Fitting a nanobody to ribosomal protein L10, one change at a time

The target is the bacterial 50S ribosomal protein L10, which helps anchor the flexible stalk of the large ribosomal subunit. The binder is a nanobody, a single antibody domain that makes most of its contacts through three loops, CDR1, CDR2 and CDR3. Everything here, from the structures to the verdicts on binding, was computed, and nothing was measured in a laboratory. Residues are numbered sequentially along each chain.

Target sequence: MALNLQDKQAIVAEVSEVAKGALSAVVADSRGVTVDKMTELRKAGREAGVYMRVVRNTLLRRVVEGTQFECLKDTFVGPTLIAYSMEHPGAAARLFKRVRESECKI

Starting nanobody: QVQLQESGGGLVQPGGSLRLSCAASGSSVSDLFMGWYRQAPGKQRELVAAIFRSGSLRYADSVKGRFTISRDNAKNTVYLQMNSLKPEDTAVYYCTAFDFDTDDEYWGQGTQVTVSS

The two are predicted to dock like this:
């Protein structure tokens, strides 16, 4: 449907634009993350300068295409959390290490 | 272990220039993310400029066109050329390195830059 296509294109444009300012990127499988842990991740991400968004894997290739993070395009099956470190290059990786301790799949 | 030593800070008048240096030891600067951060009194530390291992560059919007980061691999040193300085550029400037292979982060002790009449 045309509205669904436009929504997908808007998501891709937004996430790809954020990548221009990013210092590093991490992806993770969002299926292993509880609602409570996702809330904690979003709070910690705001404090650490990490942008994060759940993106369907079918969009992941388009999201990273033409960015410095094309290496991620084929990394996951299923709903994928993409996270960009906007302030410090190690912030996203450190944040996801804590989520692994909280049972998040990588 | 990577060690970073900054130099080149000081007092300068508005419109003036300074060149900061960050000499690294313990690893090659070409293997690291290298960056300059600054912290003004009462403000959060912010990224000013960075050079990635690839040589790609990033600048804060507030310094684009005025500041230039560069890397000299032979001297294992990163520079921040600061031109057209403004009073709002007054801060402690920190050199940082990040190793994406080990996730280790390194910081210098900082060098004061003061832009004042």

In its modelled pose, the starting design laid a largely greasy surface against two neighbouring parts of L10: a strand containing L23 and S24, and a loop containing E87, H88 and P89 that runs into a helix with G90, A93 and R94. From the binder, F33 in CDR1 packed on the target's L23 and P89, and F52 in CDR2 also sat on L23. In CDR3, F98 covered P89 and G90, while F100 touched S24 and P89. Around this core, the side chain of R58 in CDR2 hydrogen-bonded to the backbone of G21, and E105 in CDR3 formed a salt bridge with the target's R94. Three framework residues joined in: L47 on L23, W107 on H88, and Y37, which packed on H88 and hydrogen-bonded to the backbone of E87. Each design below was compared with the best one so far, the reference.

The first design made the change F98L in CDR3, swapping an aromatic ring for a branched aliphatic side chain. It was predicted to destabilize the complex strongly, so the starting design stayed the reference. F98 had been packing on P89 and G90 of the target; with leucine, the model gave no placement that could be trusted. Leucine is greasy too, so the likely loss is the flat aromatic face against the proline and glycine.

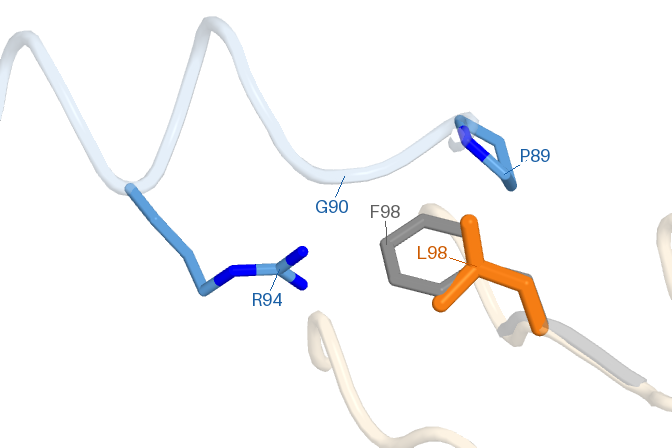
Close-up of F98L, laid onto the earlier design's pose, with the old side chain in gray, the new one in orange and target residues P89, G90 and R94 in blue. Only one of the repeated predictions is pictured each time, with dashes for its possible hydrogen bonds; the discussion ignores those that don't recur across predictions.

Next came a pair of changes, F52A in CDR2 and D101G in CDR3. Together they were predicted to be highly deleterious, and the reference did not move. F52 had packed on the target's L23, whereas D101 had no lasting contact. The model could not place the new version reliably. Alanine is too small to replace a phenylalanine on L23, which probably hurt, but the two changes were not separated.

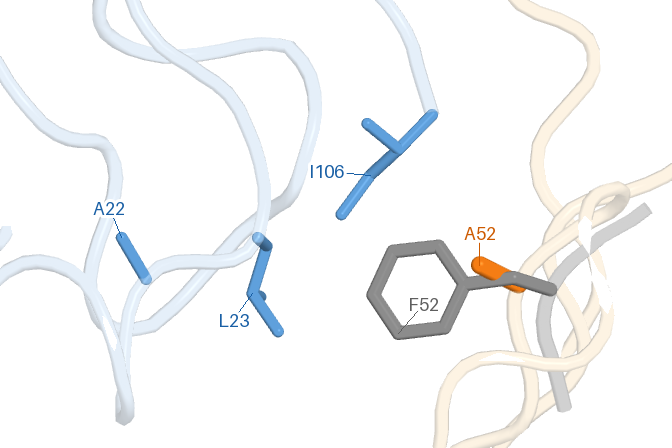
Close-up of F52A, with target residues A22, L23 and I106.

The following design changed T96Y, at the start of CDR3. This one was predicted to bind better, and it became the new reference. T96 had made no steady contact with L10, while Y96 packed on P89. The gain came even though the binder's E105 lost its salt bridge with R94 in the new model. A plausible reason is that the large aromatic side chain covers greasy surface that the small threonine left open.

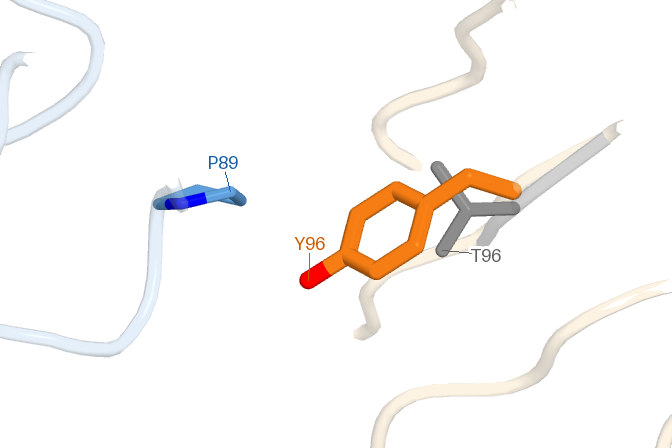
Close-up of T96Y, with target residue P89.

F100E put a negative charge in the middle of CDR3. The complex was predicted to be far less stable with it, and the reference was kept. In the reference, F100 packed on S24, P89 and I106 of the target, and its backbone hydrogen-bonded to the target's K105. No dependable pose emerged for the glutamate. A charged side chain is poorly suited to a greasy contact with proline and isoleucine, and a lysine nearby evidently did not make up for that in the prediction.

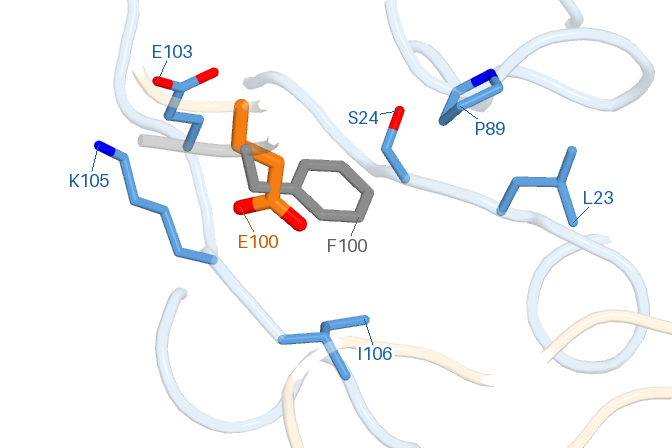
Close-up of F100E, with target residues L23, S24, P89, E103, K105 and I106.

D103R reversed the charge at another CDR3 position. It was predicted to be beneficial and was carried forward as the reference. D103 had sat close to the target's E103, acid beside acid. The arginine instead formed salt bridges with the target's E101 and E103 and packed on A93, although it also came near the positively charged K105. Elsewhere, F52 now reached Q68 and R53 packed on I106. Trading repulsion for attraction is the simplest explanation.

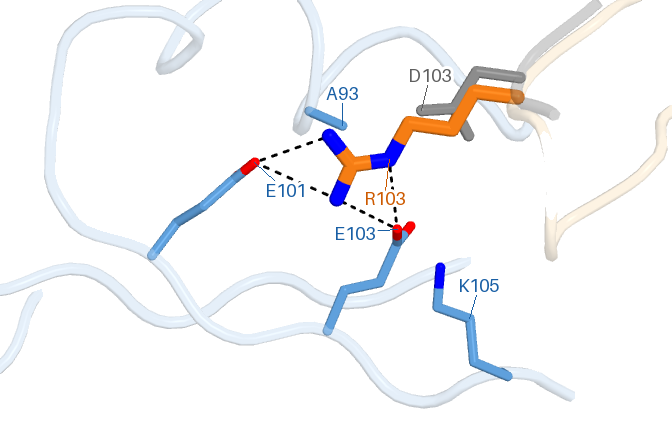
Close-up of D103R, with target residues A93, E101, E103 and K105.

F33Y, in CDR1, added a single hydroxyl group to a phenylalanine. The prediction was strongly unfavorable, and the reference stood. The listed contacts do not show why: tyrosine packed on the target's L23 and P89 just as phenylalanine had. One possibility is that the extra polar group is unwelcome in such a greasy spot, but that remains a guess.

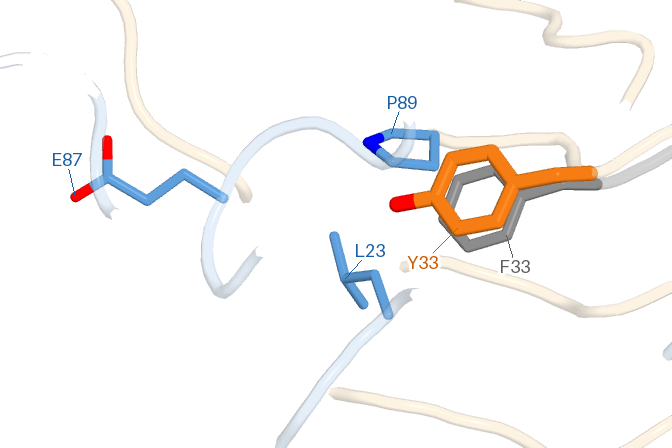
Close-up of F33Y, with target residues L23, E87 and P89.

F98I returned to the CDR3 position that covers P89 and G90, this time with isoleucine. It was predicted to bind much worse, leaving the reference unchanged. As with leucine, the model found no convincing placement for the new side chain. Two aliphatic residues had now failed in the prediction where phenylalanine served, which fits the idea that the aromatic ring matters here, beyond greasiness alone.

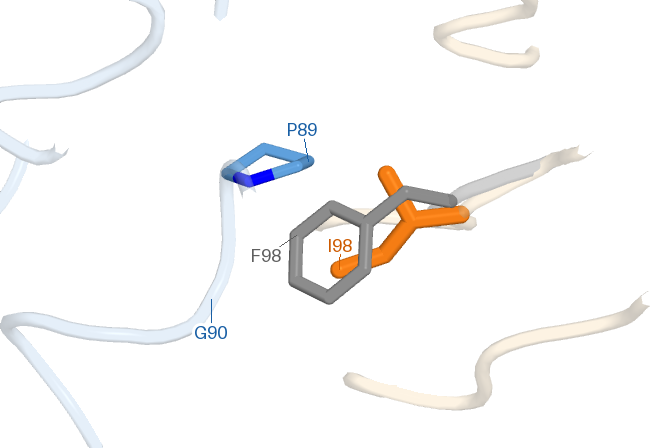
Close-up of F98I, laid onto the earlier design's pose, with target residues P89 and G90.

R103F replaced the CDR3 arginine with a bulky, uncharged side chain. The result was predicted to be deleterious, so the arginine stayed. F103 still packed on A93 of the target and added G90, but it could not keep the salt bridges with E101 and E103. The binder's R53 also lost a hydrogen bond to the backbone of K105. Greasy contact apparently did not repay the lost charge pairing.

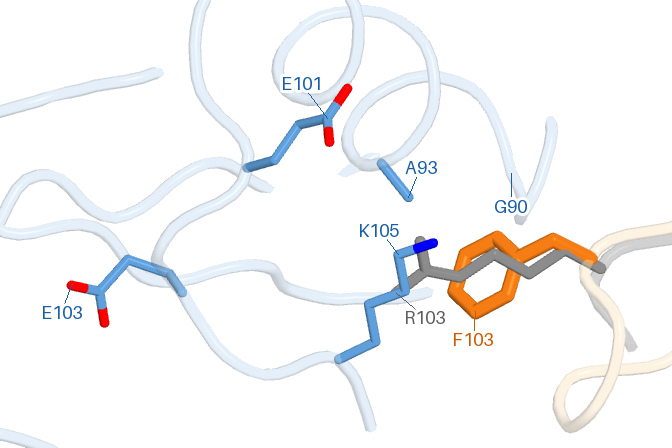
Close-up of R103F, with target residues G90, A93, E101, E103 and K105.

Two changes came together in the next design: F52R in CDR2 and Y96P in CDR3. The pair was predicted to destabilize the complex severely, and the reference held. F52 had been packing on L23, Q68 and I106 of the target, and Y96 on P89. Neither replacement could be placed with confidence. Both aromatic side chains were lost at once, one to a charged residue and one to a smaller ring without aromatic character, so the harm cannot be assigned to either.

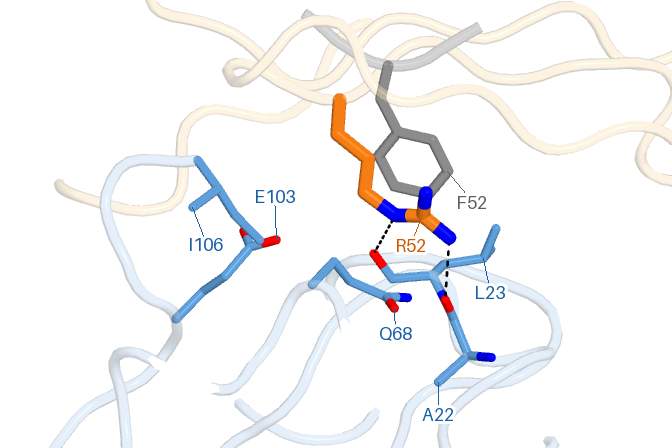
Close-up of F52R, with target residues A22, L23, Q68, E103 and I106.

F52Q tested the CDR2 position by itself. It was predicted to bind worse, though not drastically so, and the reference remained. Glutamine kept the contact with the target's I106 but gave up those with L23 and Q68. Its polar side chain is probably a weaker partner for the greasy leucine than an aromatic ring is.

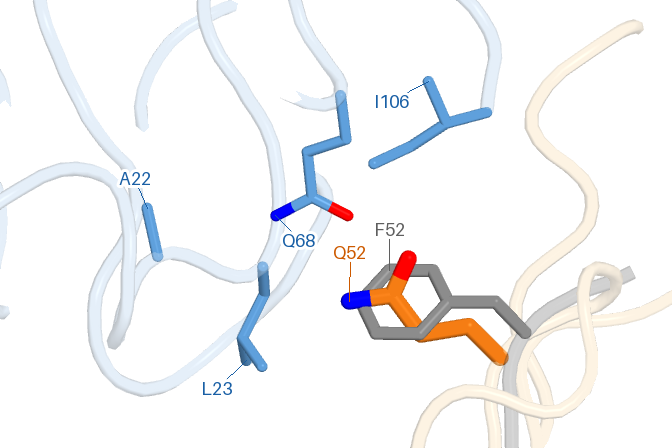
Close-up of F52Q, with target residues A22, L23, Q68 and I106.

F98Y and D101E, both in CDR3, were made together. The combination was predicted to stabilize the complex, and it became the reference. Y98 kept the packing on P89 and G90 that F98 had provided. D101 had hardly touched the target's K105, whereas the longer E101 packed on it. The salt bridge between the binder's E105 and the target's R94 was back as well. Tyrosine retains the aromatic ring, and glutamate brings a negative charge up to a lysine; either could have helped, and the design does not tell them apart.

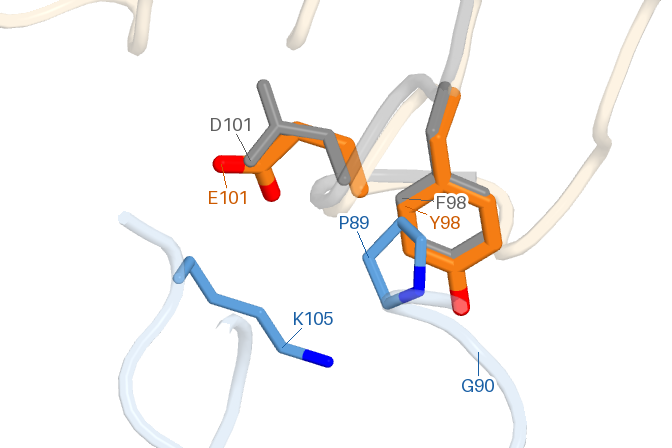
Close-up of F98Y and D101E, with target residues P89, G90 and K105.

The next design combined F52L in CDR2 with R103G in CDR3. It was predicted to be strongly deleterious, and the reference was retained. L52 held on to the target's I106 but not to L23 or Q68, and G103, with no side chain, made no steady contact in place of the arginine's salt bridges. F100 also came away from I106, and E105 lost its salt bridge with R94. Lost greasy contact and lost charge pairing may both have counted, in unknown shares.

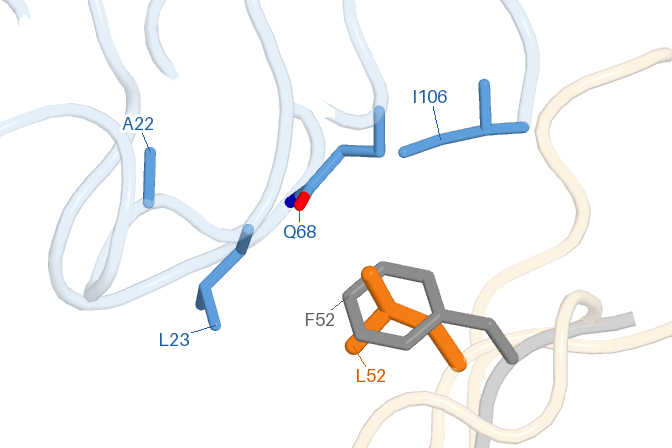
Close-up of F52L, with target residues A22, L23, Q68 and I106.

F33A in CDR1 was paired with R103M in CDR3. Binding was predicted to be far worse, and neither change was kept. In the reference, F33 packed on L23 and P89, while R103 touched A93 and paired with the target's E101 and E103. The model offered no reliable pose for the new design. Alanine gives up most of the phenylalanine's bulk and methionine gives up the arginine's charge, but the effects were not isolated.

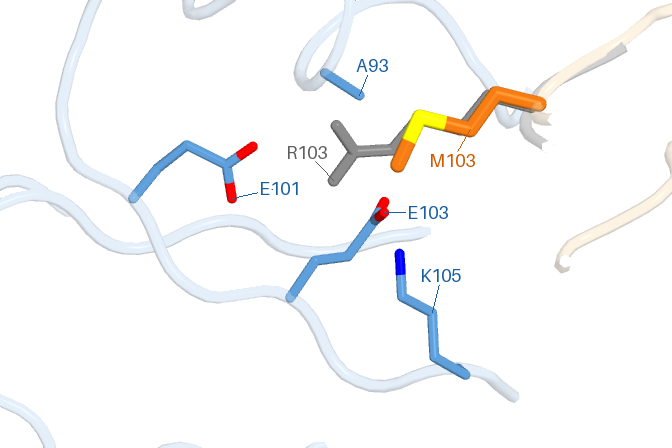
Close-up of R103M, laid onto the earlier design's pose, with target residues A93, E101, E103 and K105.

R53Y swapped a charged CDR2 side chain for an aromatic one. The complex was predicted to be much less stable, and the reference stayed put. The arginine side chain had hydrogen-bonded to the backbone of the target's K105 and I106. Y53 packed on both residues and gained a backbone-to-backbone hydrogen bond with I106, while the binder's Y37 picked up one to H88. Losing the arginine's hydrogen bonds may have mattered, but with those gains the contacts do not account for so large a drop.

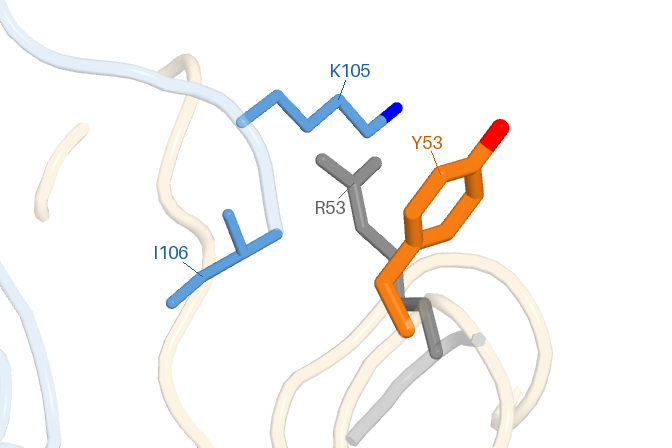
Close-up of R53Y, with target residues K105 and I106.

R58I, also in CDR2, exchanged a charged side chain for a greasy one. It was predicted to be neutral, so the reference was left as it was. R58 had hydrogen-bonded to the backbone of the target's K20; I58 packed on G21 and L23 instead. The new greasy contact plausibly offset the lost hydrogen bond.

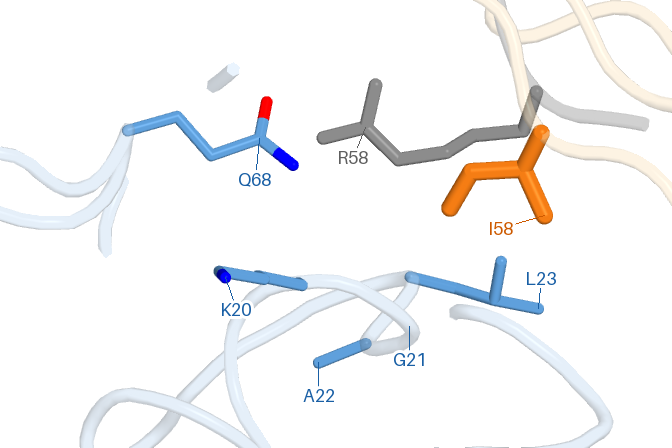
Close-up of R58I, with target residues K20, G21, A22, L23 and Q68.

F52T in CDR2 and E105Q in CDR3 were tried as a pair. They were predicted to be severely destabilizing, and the reference persisted. T52 made only a faint contact with the target's I106, in place of the packing on L23, Q68 and I106. Q105, which has no charge, could no longer form a salt bridge with R94 and only grazed it. F100 lost its contact with P89, although R103 now packed on the target's E103. Smaller size at one position and missing charge at the other are both reasonable suspects.

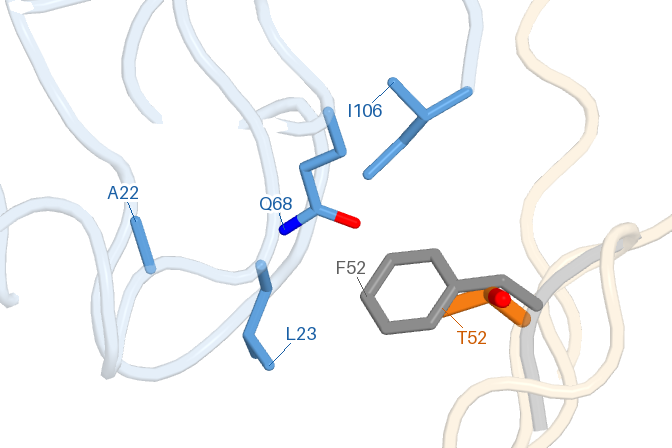
Close-up of F52T, with target residues A22, L23, Q68 and I106.

F33S placed a small polar residue in CDR1. It was predicted to bind far worse, and the reference kept its phenylalanine. F33 had packed on L23 and P89, and serine could not be positioned credibly by the model. Serine is both smaller and more polar than phenylalanine, and so a poor match for that greasy pair.

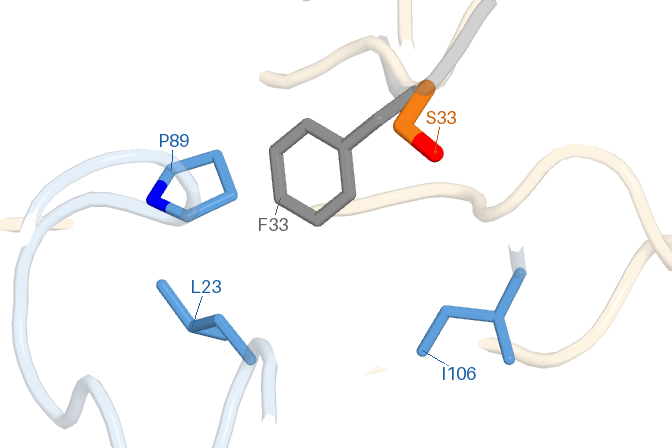
Close-up of F33S, laid onto the earlier design's pose, with target residues L23, P89 and I106.

R103E brought an acid back to the CDR3 position near the target's own acids. The change was predicted to be deleterious, and the reference was unaltered. E103 of the binder found a salt bridge with the target's R100, but it lay close to the target's E103 and lost the packing on A93. Renewed repulsion between like charges is a likely cause.

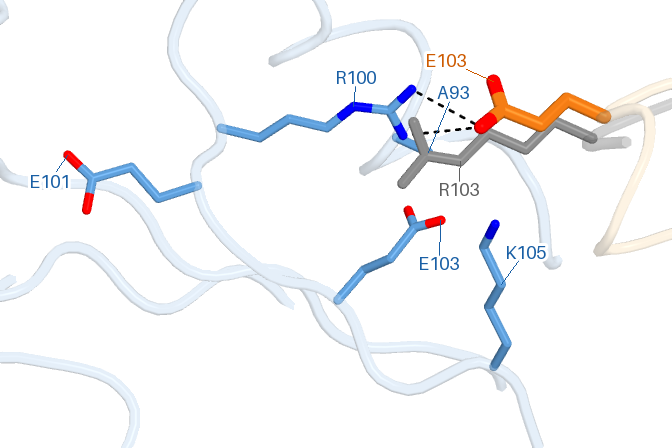
Close-up of R103E, with target residues A93, R100, E101, E103 and K105.

R58S in CDR2 was joined by E105F in CDR3. Together they were predicted to weaken binding greatly, and the reference was not replaced. S58 made no lasting contact, where R58 had hydrogen-bonded to the backbone of K20. F105 packed on the target's E14 rather than pairing with R94. The whole binder shifted in the model, and F100 came off P89. Removing the negative charge beside R94 may have contributed, but the shift makes it hard to separate causes.

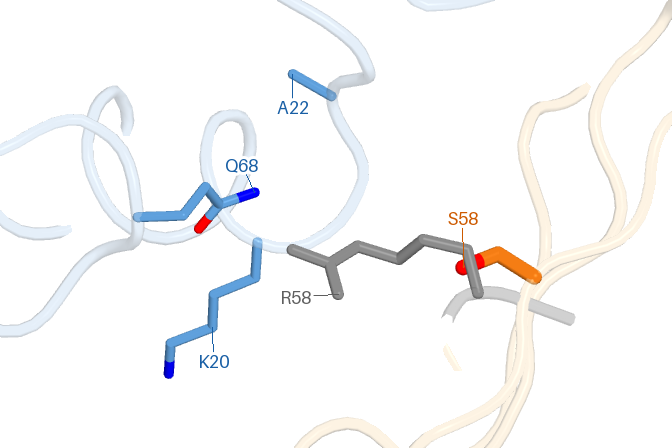
Close-up of R58S, with target residues K20, A22 and Q68.

The best design overall was therefore the one carrying T96Y, D103R, F98Y and D101E. It was predicted to bind far better than the starting nanobody, with moderate confidence in the modelled interface.

Final nanobody: QVQLQESGGGLVQPGGSLRLSCAASGSSVSDLFMGWYRQAPGKQRELVAAIFRSGSLRYADSVKGRFTISRDNAKNTVYLQMNSLKPEDTAVYYCYAYDFETRDEYWGQGTQVTVSS

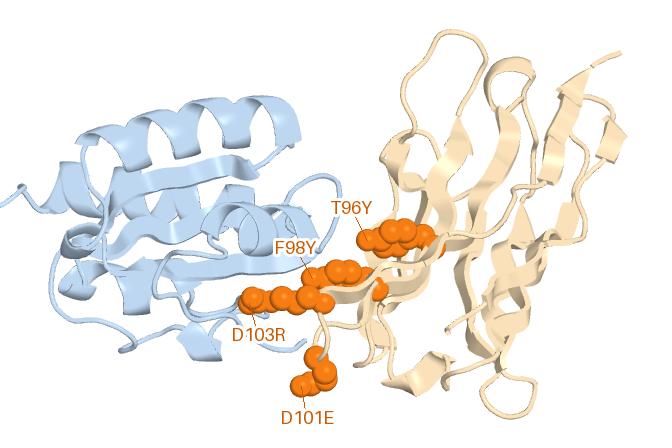
The whole final complex, with the target in pale blue, the binder in pale orange and the side chains that differ from the start shown as orange spheres.

What does this face of L10 want from a binder? The predictions favor an aromatic core over L23, P89 and I106. Position 33 is the strictest: phenylalanine was preferred, and even tyrosine was predicted to be much worse. Position 52 also favors phenylalanine; glutamine alone was worse, while alanine, arginine, leucine and threonine were tried only alongside other changes. Position 98 calls for an aromatic ring, since leucine and isoleucine both did badly; tyrosine was accepted, though its own share of the gain is unknown. Position 100 suits phenylalanine and should not carry a negative charge, and position 96 gains from a tyrosine that can cover P89.

Around that core, charge should complement the target. Position 103 favors arginine, facing the target's E101 and E103; an acid or a phenylalanine there was predicted to cost binding. Arginine at position 53 also looks worth keeping, although its contacts only partly explain why. Glutamate at 101, near K105, and at 105, near R94, makes chemical sense, but neither was tested alone, and one improvement came while the salt bridge to R94 was absent. Position 58 is more forgiving, with isoleucine predicted to do as well as arginine. What to avoid, then, is shrinking the aromatic side chains, putting polar or charged groups into the greasy center, and setting acids against the target's own acids.